# A helical minibinder against an antA/AntB antirepressor

The chemical problem at this site is how to cover a long surface whose character changes along the way. The target, an antA/AntB antirepressor family protein from *Elizabethkingia miricola*, offers a nonpolar patch on its folded core, then a helix on which leucines lie among glutamates. A binder has to bury that hydrocarbon while accommodating the charges beside it. Every structure and outcome here comes from prediction, with no binding measured.

Target sequence: MTLELIKTENGKTAVQCSLLYNALGLAPQHYARWVGRNITRNPFAEIDKDFIPMKWDELHGNTPPMGEQNQSPKREFILTLEFAKKLAMLSRTEKGEEIRNYFLACEKAVQENTNALNTELLHELETFREIERFKEIRNEANKNIRNSRKNLAAIQENVKQLSYKQLTLF

Starting binder: SRRESYEFILSLLRAMIEEQFEENAQYQREMLEQMSKDGAFDPRQVRKRIRKFQRKFEKSTQKILDQIEEELRDKDR

Structure prediction before any mutation:
């Protein structure tokens, strides 16, 4: 029995419907009814956007488990992570409430961490930009120093020439 | 089983956080690359800053995940 999530070709994580159903603590005999209500006849769930019907053997290489009250194999679906989260949030079981609490705690912690790190990132970028501006000021100052040195040399040469001129008059 | 259900829940929570991390990392990368195109930053410094922040974010996220996993496993016992 596999309880792991699925990686799609795009590298995105997907959730196997039957595993989510079991994890929510819902009665196995009501799986088909739940799928109808929440997925296939749900007017707000879109095929190829929120879920994809899938053959069991494509995921696991074995026959799907049989329902307790009939001989038909369970239908299987691949859910987006977002859609699986919505379904978990709507569950009214003890396990569903537990999952909701962990989802909420996780979202709060991630939000706070993301906000703090994004603020720190912006602060670092602003500081780095400030450093670059000081480097530009330094480079301009160095350019001005070089130009002043050239001017000083020209003045010194002129003074020397004027001093020679003065000496020859005497 | 109860253990199997908790391990699936842990996997689901981890996947959600990892997707948030990847989305935030991609957003941060795109923002820094745009700033680099505007001439604000040297591309080498942009990559260095991105790696630094992604390591910080990964560490913080892993710490949160470890805490949640510990709490969930204690409840299973």
């Amino acid at each position: 029995m596999t309880l792991e999530l699925i990686k799609t070709e795009n590298g995105k994580t997907a959730v196997q419907c039957s595993l989510l159903y079991n994890a929510l603590g819902l009665a196995p005999q009501h799986y088909a009814r739940w799928v109808g209500r929440n997925i296939t006849r749900n007017p707000f769930a879109e095929i190829d956007k929120d879920f994809i019907p899938m053959k069991w053997d494509e995921l696991h290489g074995n026959t799907p488990p049989m329902g307790e009250q009939n001989q038909s194999p369970k239908r299987e679906f691949i859910l987006t992570l977002e859609f699986a989260k919505k379904l978990a949030m709507l569950s009214r079981t003890e396990k569903g409430e537990e999952i909701r609490n962990y989802f909420l705690a996780c979202e709060k912690a991630v939000q706070e961490n993301t906000n703090a790190l994004n603020t720190e990132l912006l602060h670092e970028l602003e500081t780095f930009r400030e450093i670059e501006r000081f480097k530009e000021i330094r480079n301009e100052a160095n350019k001005n120093i070089r130009n002043s040195r050239k001017n000083l040399a020209a003045i010194q040469e002129n003074v020397k020439q004027l001093s020679y001129k003065q000496l020859t008059l005497f | 089983s109860r253990r199997e259900s908790y391990e699936f829940i842990l996997s689901l929570l981890r996947a959600m956080i990892e997707e948030q991390f990847e989305e935030n990392a991609q957003y941060q990368r795109e923002m820094l690359e745009q700033m680099s195109k505007d001439g604000a930053f040297d591309p080498r410094q942009v990559r260095k800053r991105i790696r630094k922040f992604q390591r910080k974010f990964e560490k913080s996220t892993q710490k949160i995940l470890d805490q949640i996993e510990e709490e969930l496993r204690d409840k299973d016992r």

The binder has two helices joined by a loop, and the first lies across the core patch. Substitutions are always in the binder, and target residues are identified as such. Each mutant is built on and compared with the baseline, the best design so far.

## Gln4, Thr5 and Val9

Glutamine in place of Glu4, threonine in place of Ser5 and valine in place of Ile9 leave predicted stability about unchanged. Gln4 and Val9 keep their predecessors' partners, target Leu3 and Ile99, while Thr5 rests on target Ala23, which serine only grazes. Some packing on the target's distant leucines is lost. The starting design remains the baseline.

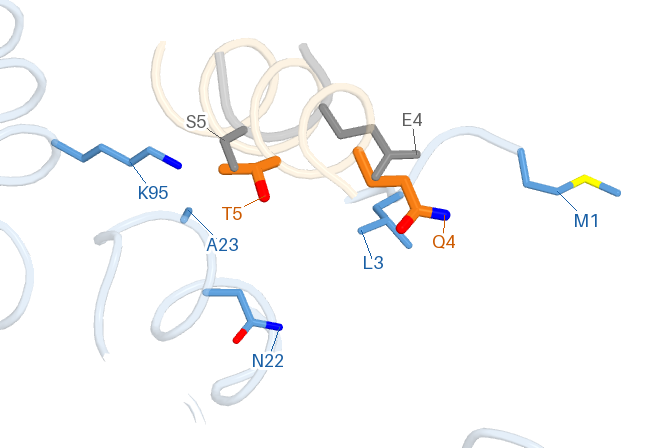
Thr5 and Gln4 near target Leu3, Ala23 and Lys95, with old side chains gray, new ones orange and target residues blue. Each close-up shows one of several predicted models, with close polar atoms joined by dashes; the description keeps to bonds found in a majority of the models.

## Thr31 and Asn60

With threonine in place of Met31 and asparagine in place of Ser60, the predicted effect is neutral. The short threonine gives up methionine's packing on target Leu121 and Leu122, and Asn60 loses the hydrogen bond to target Asn113. Neither interaction seems essential.

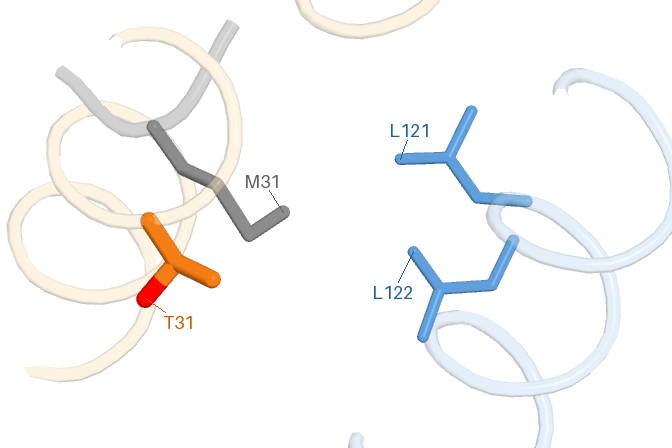
Threonine in place of Met31, with target Leu121 and Leu122.

## Gln4, Asp24 and His53

Glutamine in place of Glu4, aspartate in place of Asn24 and histidine in place of Phe53 make little computed difference. Gln4 stays on target Leu3, and Asp24 adds a hydrogen bond to target Thr114. Histidine, a smaller and more polar ring, retains target Leu121 and hydrogen-bonds to target Glu124, but leaves target Glu120. The baseline stands.

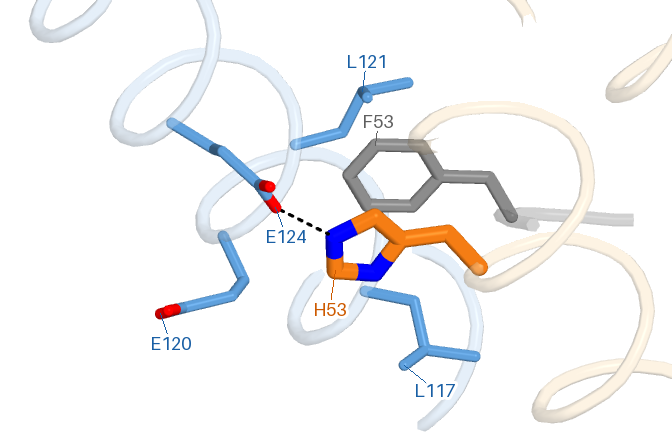
Histidine in place of Phe53, with target Glu120, Leu121 and Glu124.

## Ile8 and His53

Isoleucine in place of Phe8, with histidine in place of Phe53, is predicted to destabilize the complex, and no reliable binding mode emerges. In the baseline, Phe8 sits in a nonpolar pocket formed by target Leu3, Leu5, Val15, Leu19, Leu20 and Ala23. Since His53 is tolerated in the preceding mutant, suspicion falls on isoleucine, whose branch next to the backbone may fit this pocket poorly.

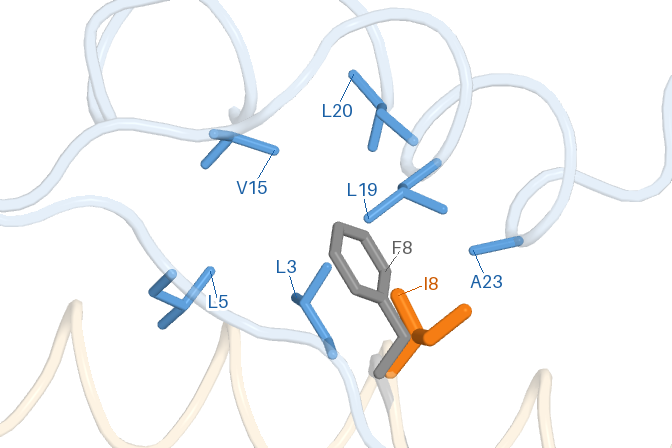
Isoleucine in place of Phe8, with target Leu3, Val15, Leu19 and Leu20.

## Asp5 and Tyr12

Aspartate in place of Ser5 and tyrosine in place of Leu12 are computed to be unfavorable, leaving the binder's placement uncertain. Ser5 has little contact to lose, whereas Leu12 lies against target Leu81 and Phe103. A rigid ring with a hydroxyl could crowd that nonpolar recess, although the new charge at position 5 may also contribute.

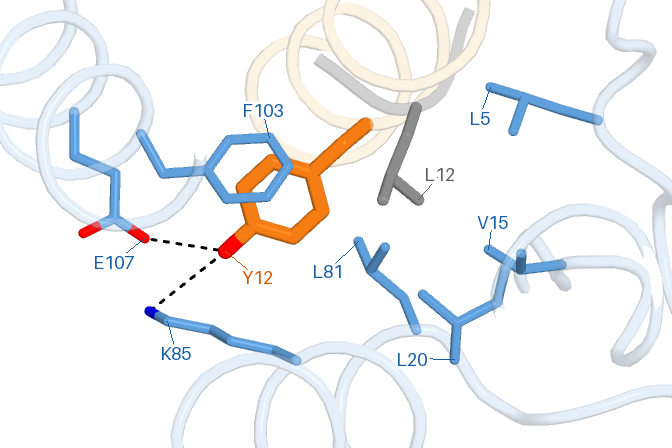
Tyrosine in place of Leu12, with target Leu20, Leu81 and Phe103.

## Tyr8, Leu15 and Leu17

For tyrosine in place of Phe8 and leucines in place of Ala15 and Ile17, the predicted effect is negative, with no trustworthy docking. Tyrosine would bring a hydroxyl into the nonpolar pocket. Leu15 would need more room than alanine against target Thr13 and Leu81, and Leu17 would reshape the contact with target Cys106 and Val110. Any of these could be responsible.

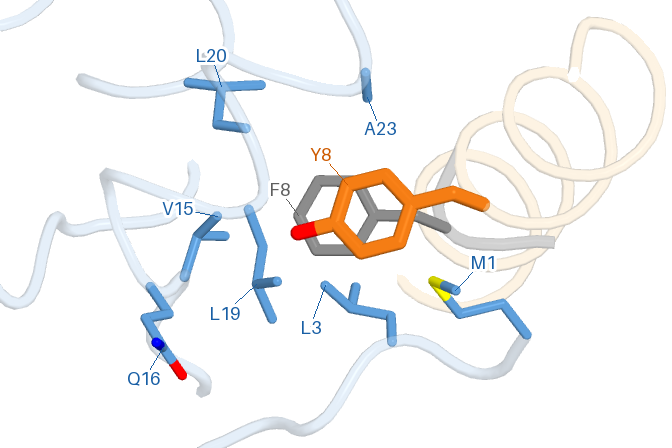
Tyrosine in place of Phe8, with target Leu3, Leu19, Leu20 and Ala23.

## Asn8, Met12 and Phe64

Together, asparagine in place of Phe8, methionine in place of Leu12 and phenylalanine in place of Ile64 are predicted to destabilize the complex. The model cannot position this mutant with confidence. Burying a small polar amide among the pocket's leucines is a plausible cause, but the methionine also alters core packing, and Phe64 adds bulk where isoleucine meets target Ala109.

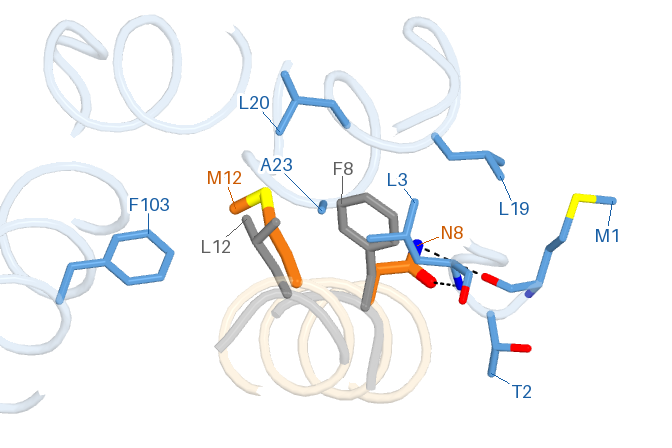
Asn8 and Met12, with target Leu3, Leu19, Leu20 and Phe103.

## Met12 and Met45

Methionines in place of Leu12 and Gln45 are predicted to stabilize the complex, and this mutant becomes the baseline. Met12 keeps target Leu81 and Phe103 and also reaches target Leu20 and Ala84. Its slender, flexible chain may follow a recess that leucine underfills and tyrosine would crowd. Met45 lies on target Phe128 as glutamine does, but offers a less polar surface, so it may share the credit.

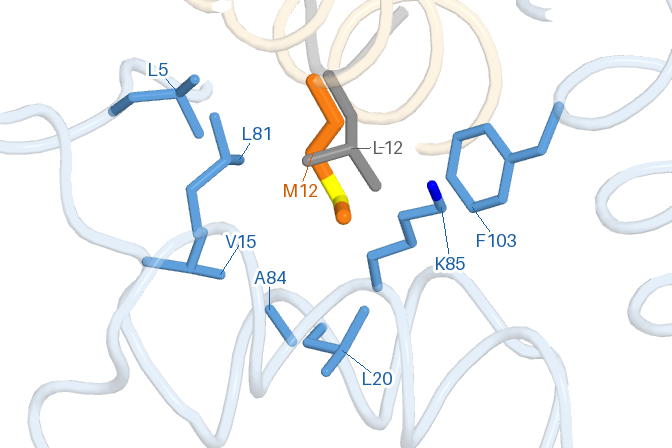
Methionine in place of Leu12, with target Leu20, Leu81, Ala84 and Phe103.

## Gln7, Gln19 and Glu20

Glutamines in place of Glu7 and Glu19, with glutamate in place of Gln20, have essentially no predicted effect. Position 7 makes no lasting contact either way, and Gln19 slips to the margin of target Leu81. Glu20 trades packing on target Val110 for an approach to target Glu107. These like charges should repel, though solvent may screen them.

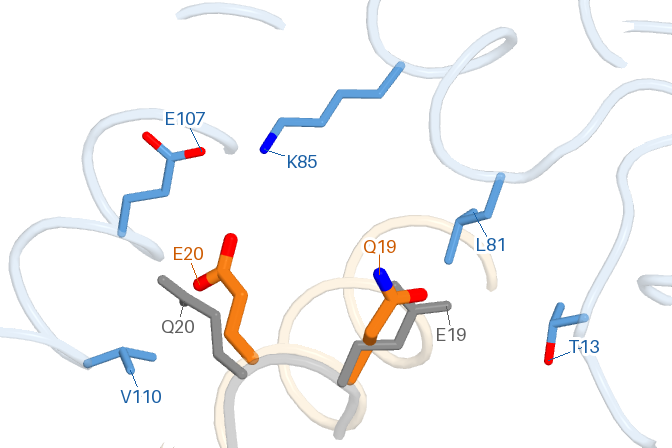
Glu20 and Gln19, with target Leu81, Glu107 and Val110.

## Glu41 and Met68

Computed stability holds roughly level with glutamate in place of Phe41 and methionine in place of Ile68. In the loop, position 41 moves from target Leu125 and Arg129 to target Phe128. Met68 extends isoleucine's contact with target Tyr102 to include Ala105, Cys106 and a hydrogen bond involving backbone. Lost core packing by binder Met12 and Met16 may offset this, and neither substitution is kept.

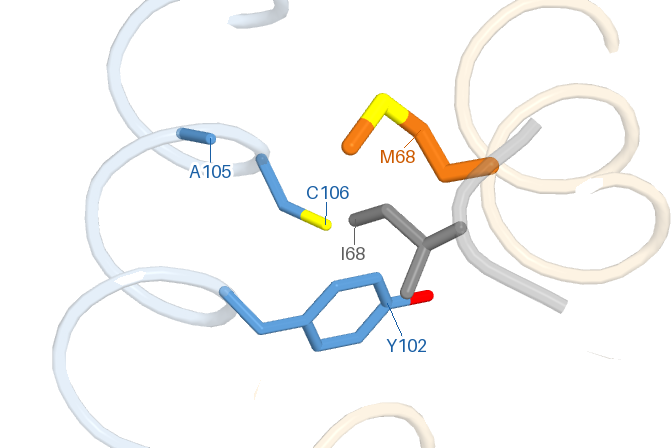
Methionine in place of Ile68, with target Tyr102, Ala105 and Cys106.

## Tyr13 and Tyr57

Tyrosines in place of Leu13 and Phe57 are computed to be neutral. Tyr13 keeps target Phe103 and Cys106 and hydrogen-bonds to the backbone of target Glu107. Tyr57 keeps target Leu117 and exchanges target Val110 for a hydrogen bond with target Thr114. Both hydroxyls find partners, but such bonds replace bonds to water and may bring little net gain.

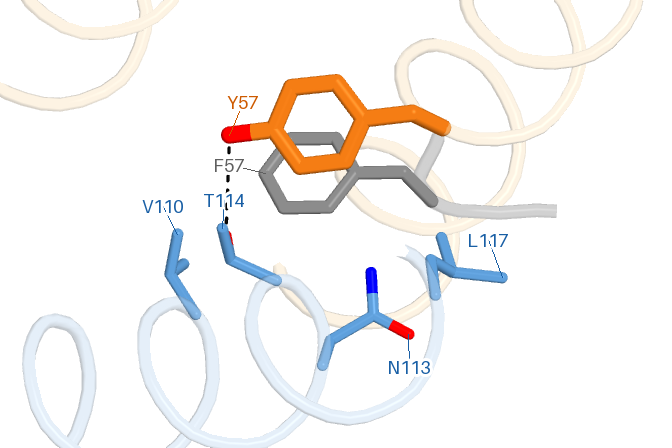
Tyrosine in place of Phe57, with target Val110, Thr114 and Leu117.

## Phe16 and Thr49

Phenylalanine in place of Met16 and threonine in place of Arg49 scarcely change the prediction. The ring keeps target Phe103 and gains target Cys106, but leaves target Leu81 and Lys85. Thr49 packs on target Leu121, Glu124 and Leu125 without arginine's salt bridge. Binder Lys52 now pairs with target Glu124, perhaps compensating.

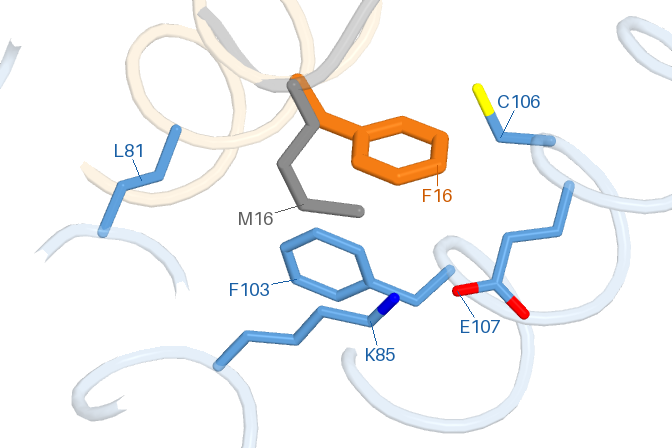
Phenylalanine in place of Met16, with target Leu81, Lys85, Phe103 and Cys106.

## Phe16, Leu41 and Trp53

The predicted effect of phenylalanine in place of Met16, leucine in place of Phe41 and tryptophan in place of Phe53 is negligible. Here Phe16 keeps target Leu81 and Lys85 and loses target Phe103, while Leu41 swaps target Leu125 for Phe128. The larger indole spreads onto target Leu117 and hydrogen-bonds to target Glu124, but binder Arg49 stops packing on that glutamate. The baseline is unchanged.

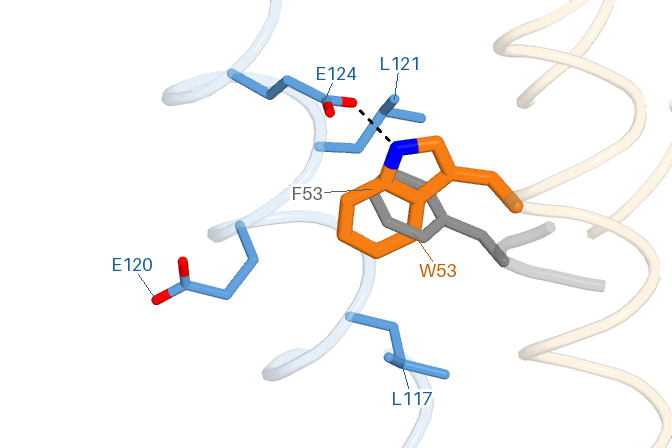
Tryptophan in place of Phe53, with target Leu117, Glu120, Leu121 and Glu124.

## Tyr19 and Asn56

Tyrosine in place of Glu19 and asparagine in place of Lys56 are computed to be unfavorable and are dropped. Tyr19 only skims target Leu81, where glutamate packs, and Asn56 loses lysine's faint contact with target Leu117. These small changes do not explain the result, especially as Gln19 loosens the same contact in a neutral mutant.

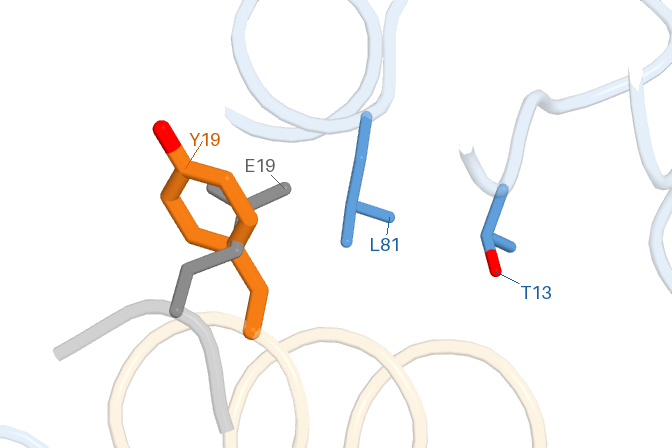
Tyrosine in place of Glu19, with target Thr13 and Leu81.

## Ser49 and Met53

With serine in place of Arg49 and methionine in place of Phe53, the complex is predicted to be about as stable as the baseline. Serine loses target Phe128 and reduces the salt bridge with target Glu124 to a hydrogen bond, while binder Lys52 again supplies the charge. Met53 covers target Glu120 and Leu121 as phenylalanine does, suggesting that aromaticity is dispensable here.

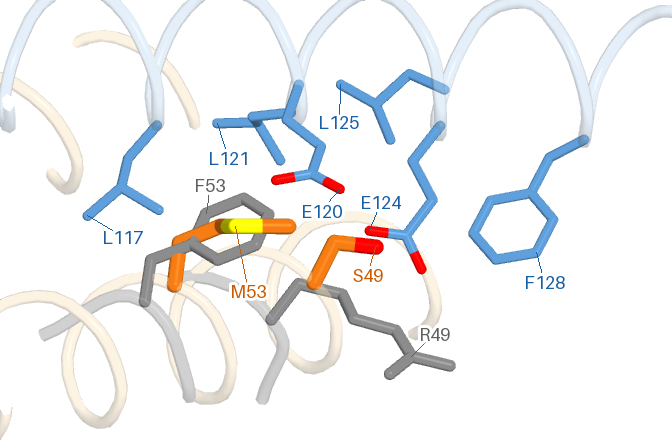
Met53 and Ser49, with target Glu120, Leu121, Glu124 and Phe128.

## Ala49 and Arg56

Alanine in place of Arg49 and arginine in place of Lys56 are neither favorable nor unfavorable in the calculation. Ala49 touches only target Leu125, and Arg56 remains marginal at target Leu117. The salt bridge to target Glu124 disappears with no replacement, as does that between binder Lys75 and target Glu98. These ion pairs probably contribute little.

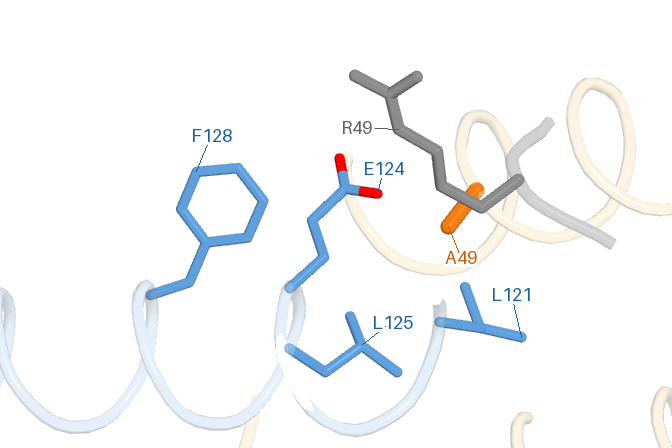
Alanine in place of Arg49, with target Glu124, Leu125 and Phe128.

## Leu8 and Arg45

Leucine in place of Phe8, with arginine in place of Met45, is predicted to stabilize the complex greatly, giving a new baseline. Leu8 retains target Leu3, Leu19, Leu20 and Ala23, though it loses target Leu5 and Val15 in this model. Arg45 keeps methionine's contact with target Phe128.

The start of the binder's first helix also gains contacts. Arg2 forms a salt bridge with target Glu98, while Ser5 makes a backbone hydrogen bond to target Lys95 and Tyr6 packs against it. Leucine may let the helix seat better, being smaller than phenylalanine, nonpolar unlike asparagine or tyrosine's hydroxyl, and branched farther out than isoleucine. Its contribution cannot be separated from that of Arg45.

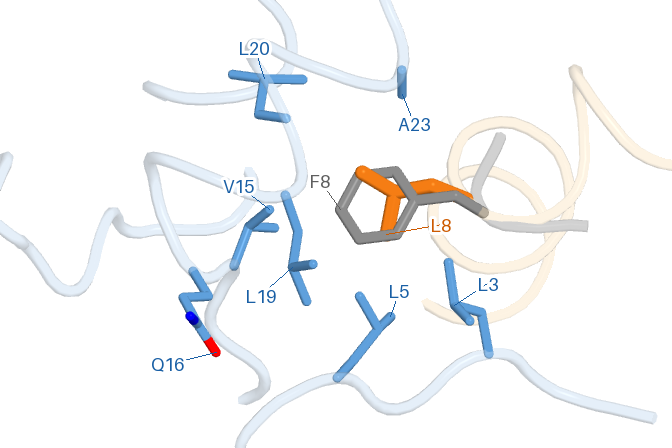
Leucine in place of Phe8, with target Leu3, Leu19, Leu20 and Ala23.

## Asn28, Glu40 and Gln58

For asparagine in place of Gln28, glutamate in place of Ala40 and glutamine in place of Glu58, the predicted effect is positive, and all are kept. Asn28 stays on target Leu121 but loses the hydrogen bond to target Asn118. Where alanine hardly meets the target, Glu40 forms a salt bridge with target Lys135, despite approaching target Glu132. Position 58 has no stable partner before or after. Binder Arg49 also gains a salt bridge to target Glu120, while Arg45 leaves target Phe128. Better charge matching may help, but no single substitution can be credited.

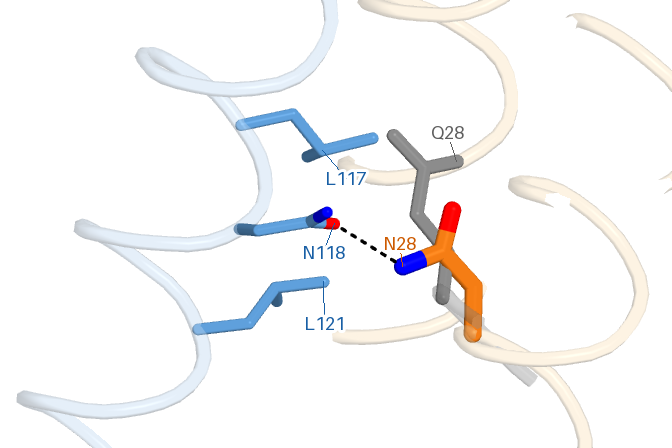
Asparagine in place of Gln28, with target Leu117, Asn118 and Leu121 and the old binder superimposed on the new pose.

## What the target wants from a binder

The best design carries Leu8, Met12, Asn28, Glu40, Arg45 and Gln58. Its interface is modelled with confidence, and its complex is predicted to be far more stable than the starting one.

Final binder: SRRESYELILSMLRAMIEEQFEENAQYNREMLEQMSKDGEFDPRRVRKRIRKFQRKFQKSTQKILDQIEEELRDKDR

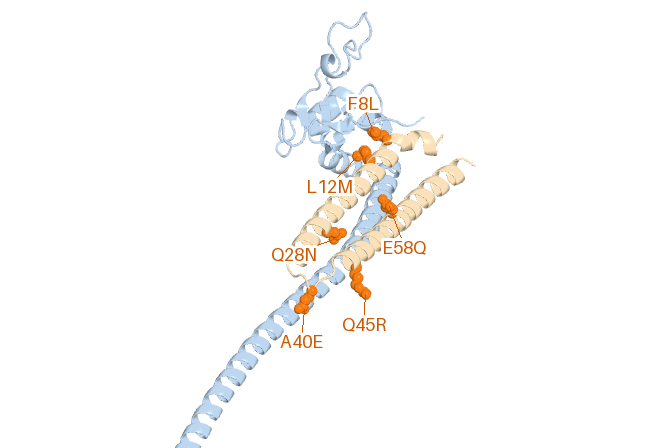
The whole final complex, with the target pale blue, the binder pale orange and side chains that differ from the start as orange spheres.

The predictions favor a closely fitted, nonpolar face on the binder's first helix. Positions 8 and 12 appear to carry the interface, with leucine in the pocket around target Leu19 and Leu20, and methionine between target Leu81 and Phe103. Binder Ile9, Leu13, Met16 and Ile17 extend that face across target Ile99, Tyr102, Phe103 and Cys106. Isoleucine, tyrosine or asparagine at position 8 and tyrosine at position 12 are best avoided, as is the pairing of Tyr19 with Asn56, although each occurs only alongside other changes.

The target's long helix is more permissive. Binder positions 53 and 57 cover its hydrocarbon with sizeable side chains whose exact identity seems to matter little, and position 49 can do without its charge. At the edges, the favored design places basic residues near target Glu98, Glu120 and Glu124 and an acidic one near target Lys135. Extra hydrogen bonds along this helix bring no clear predicted gain, so the predictions put the fit of the core patch first.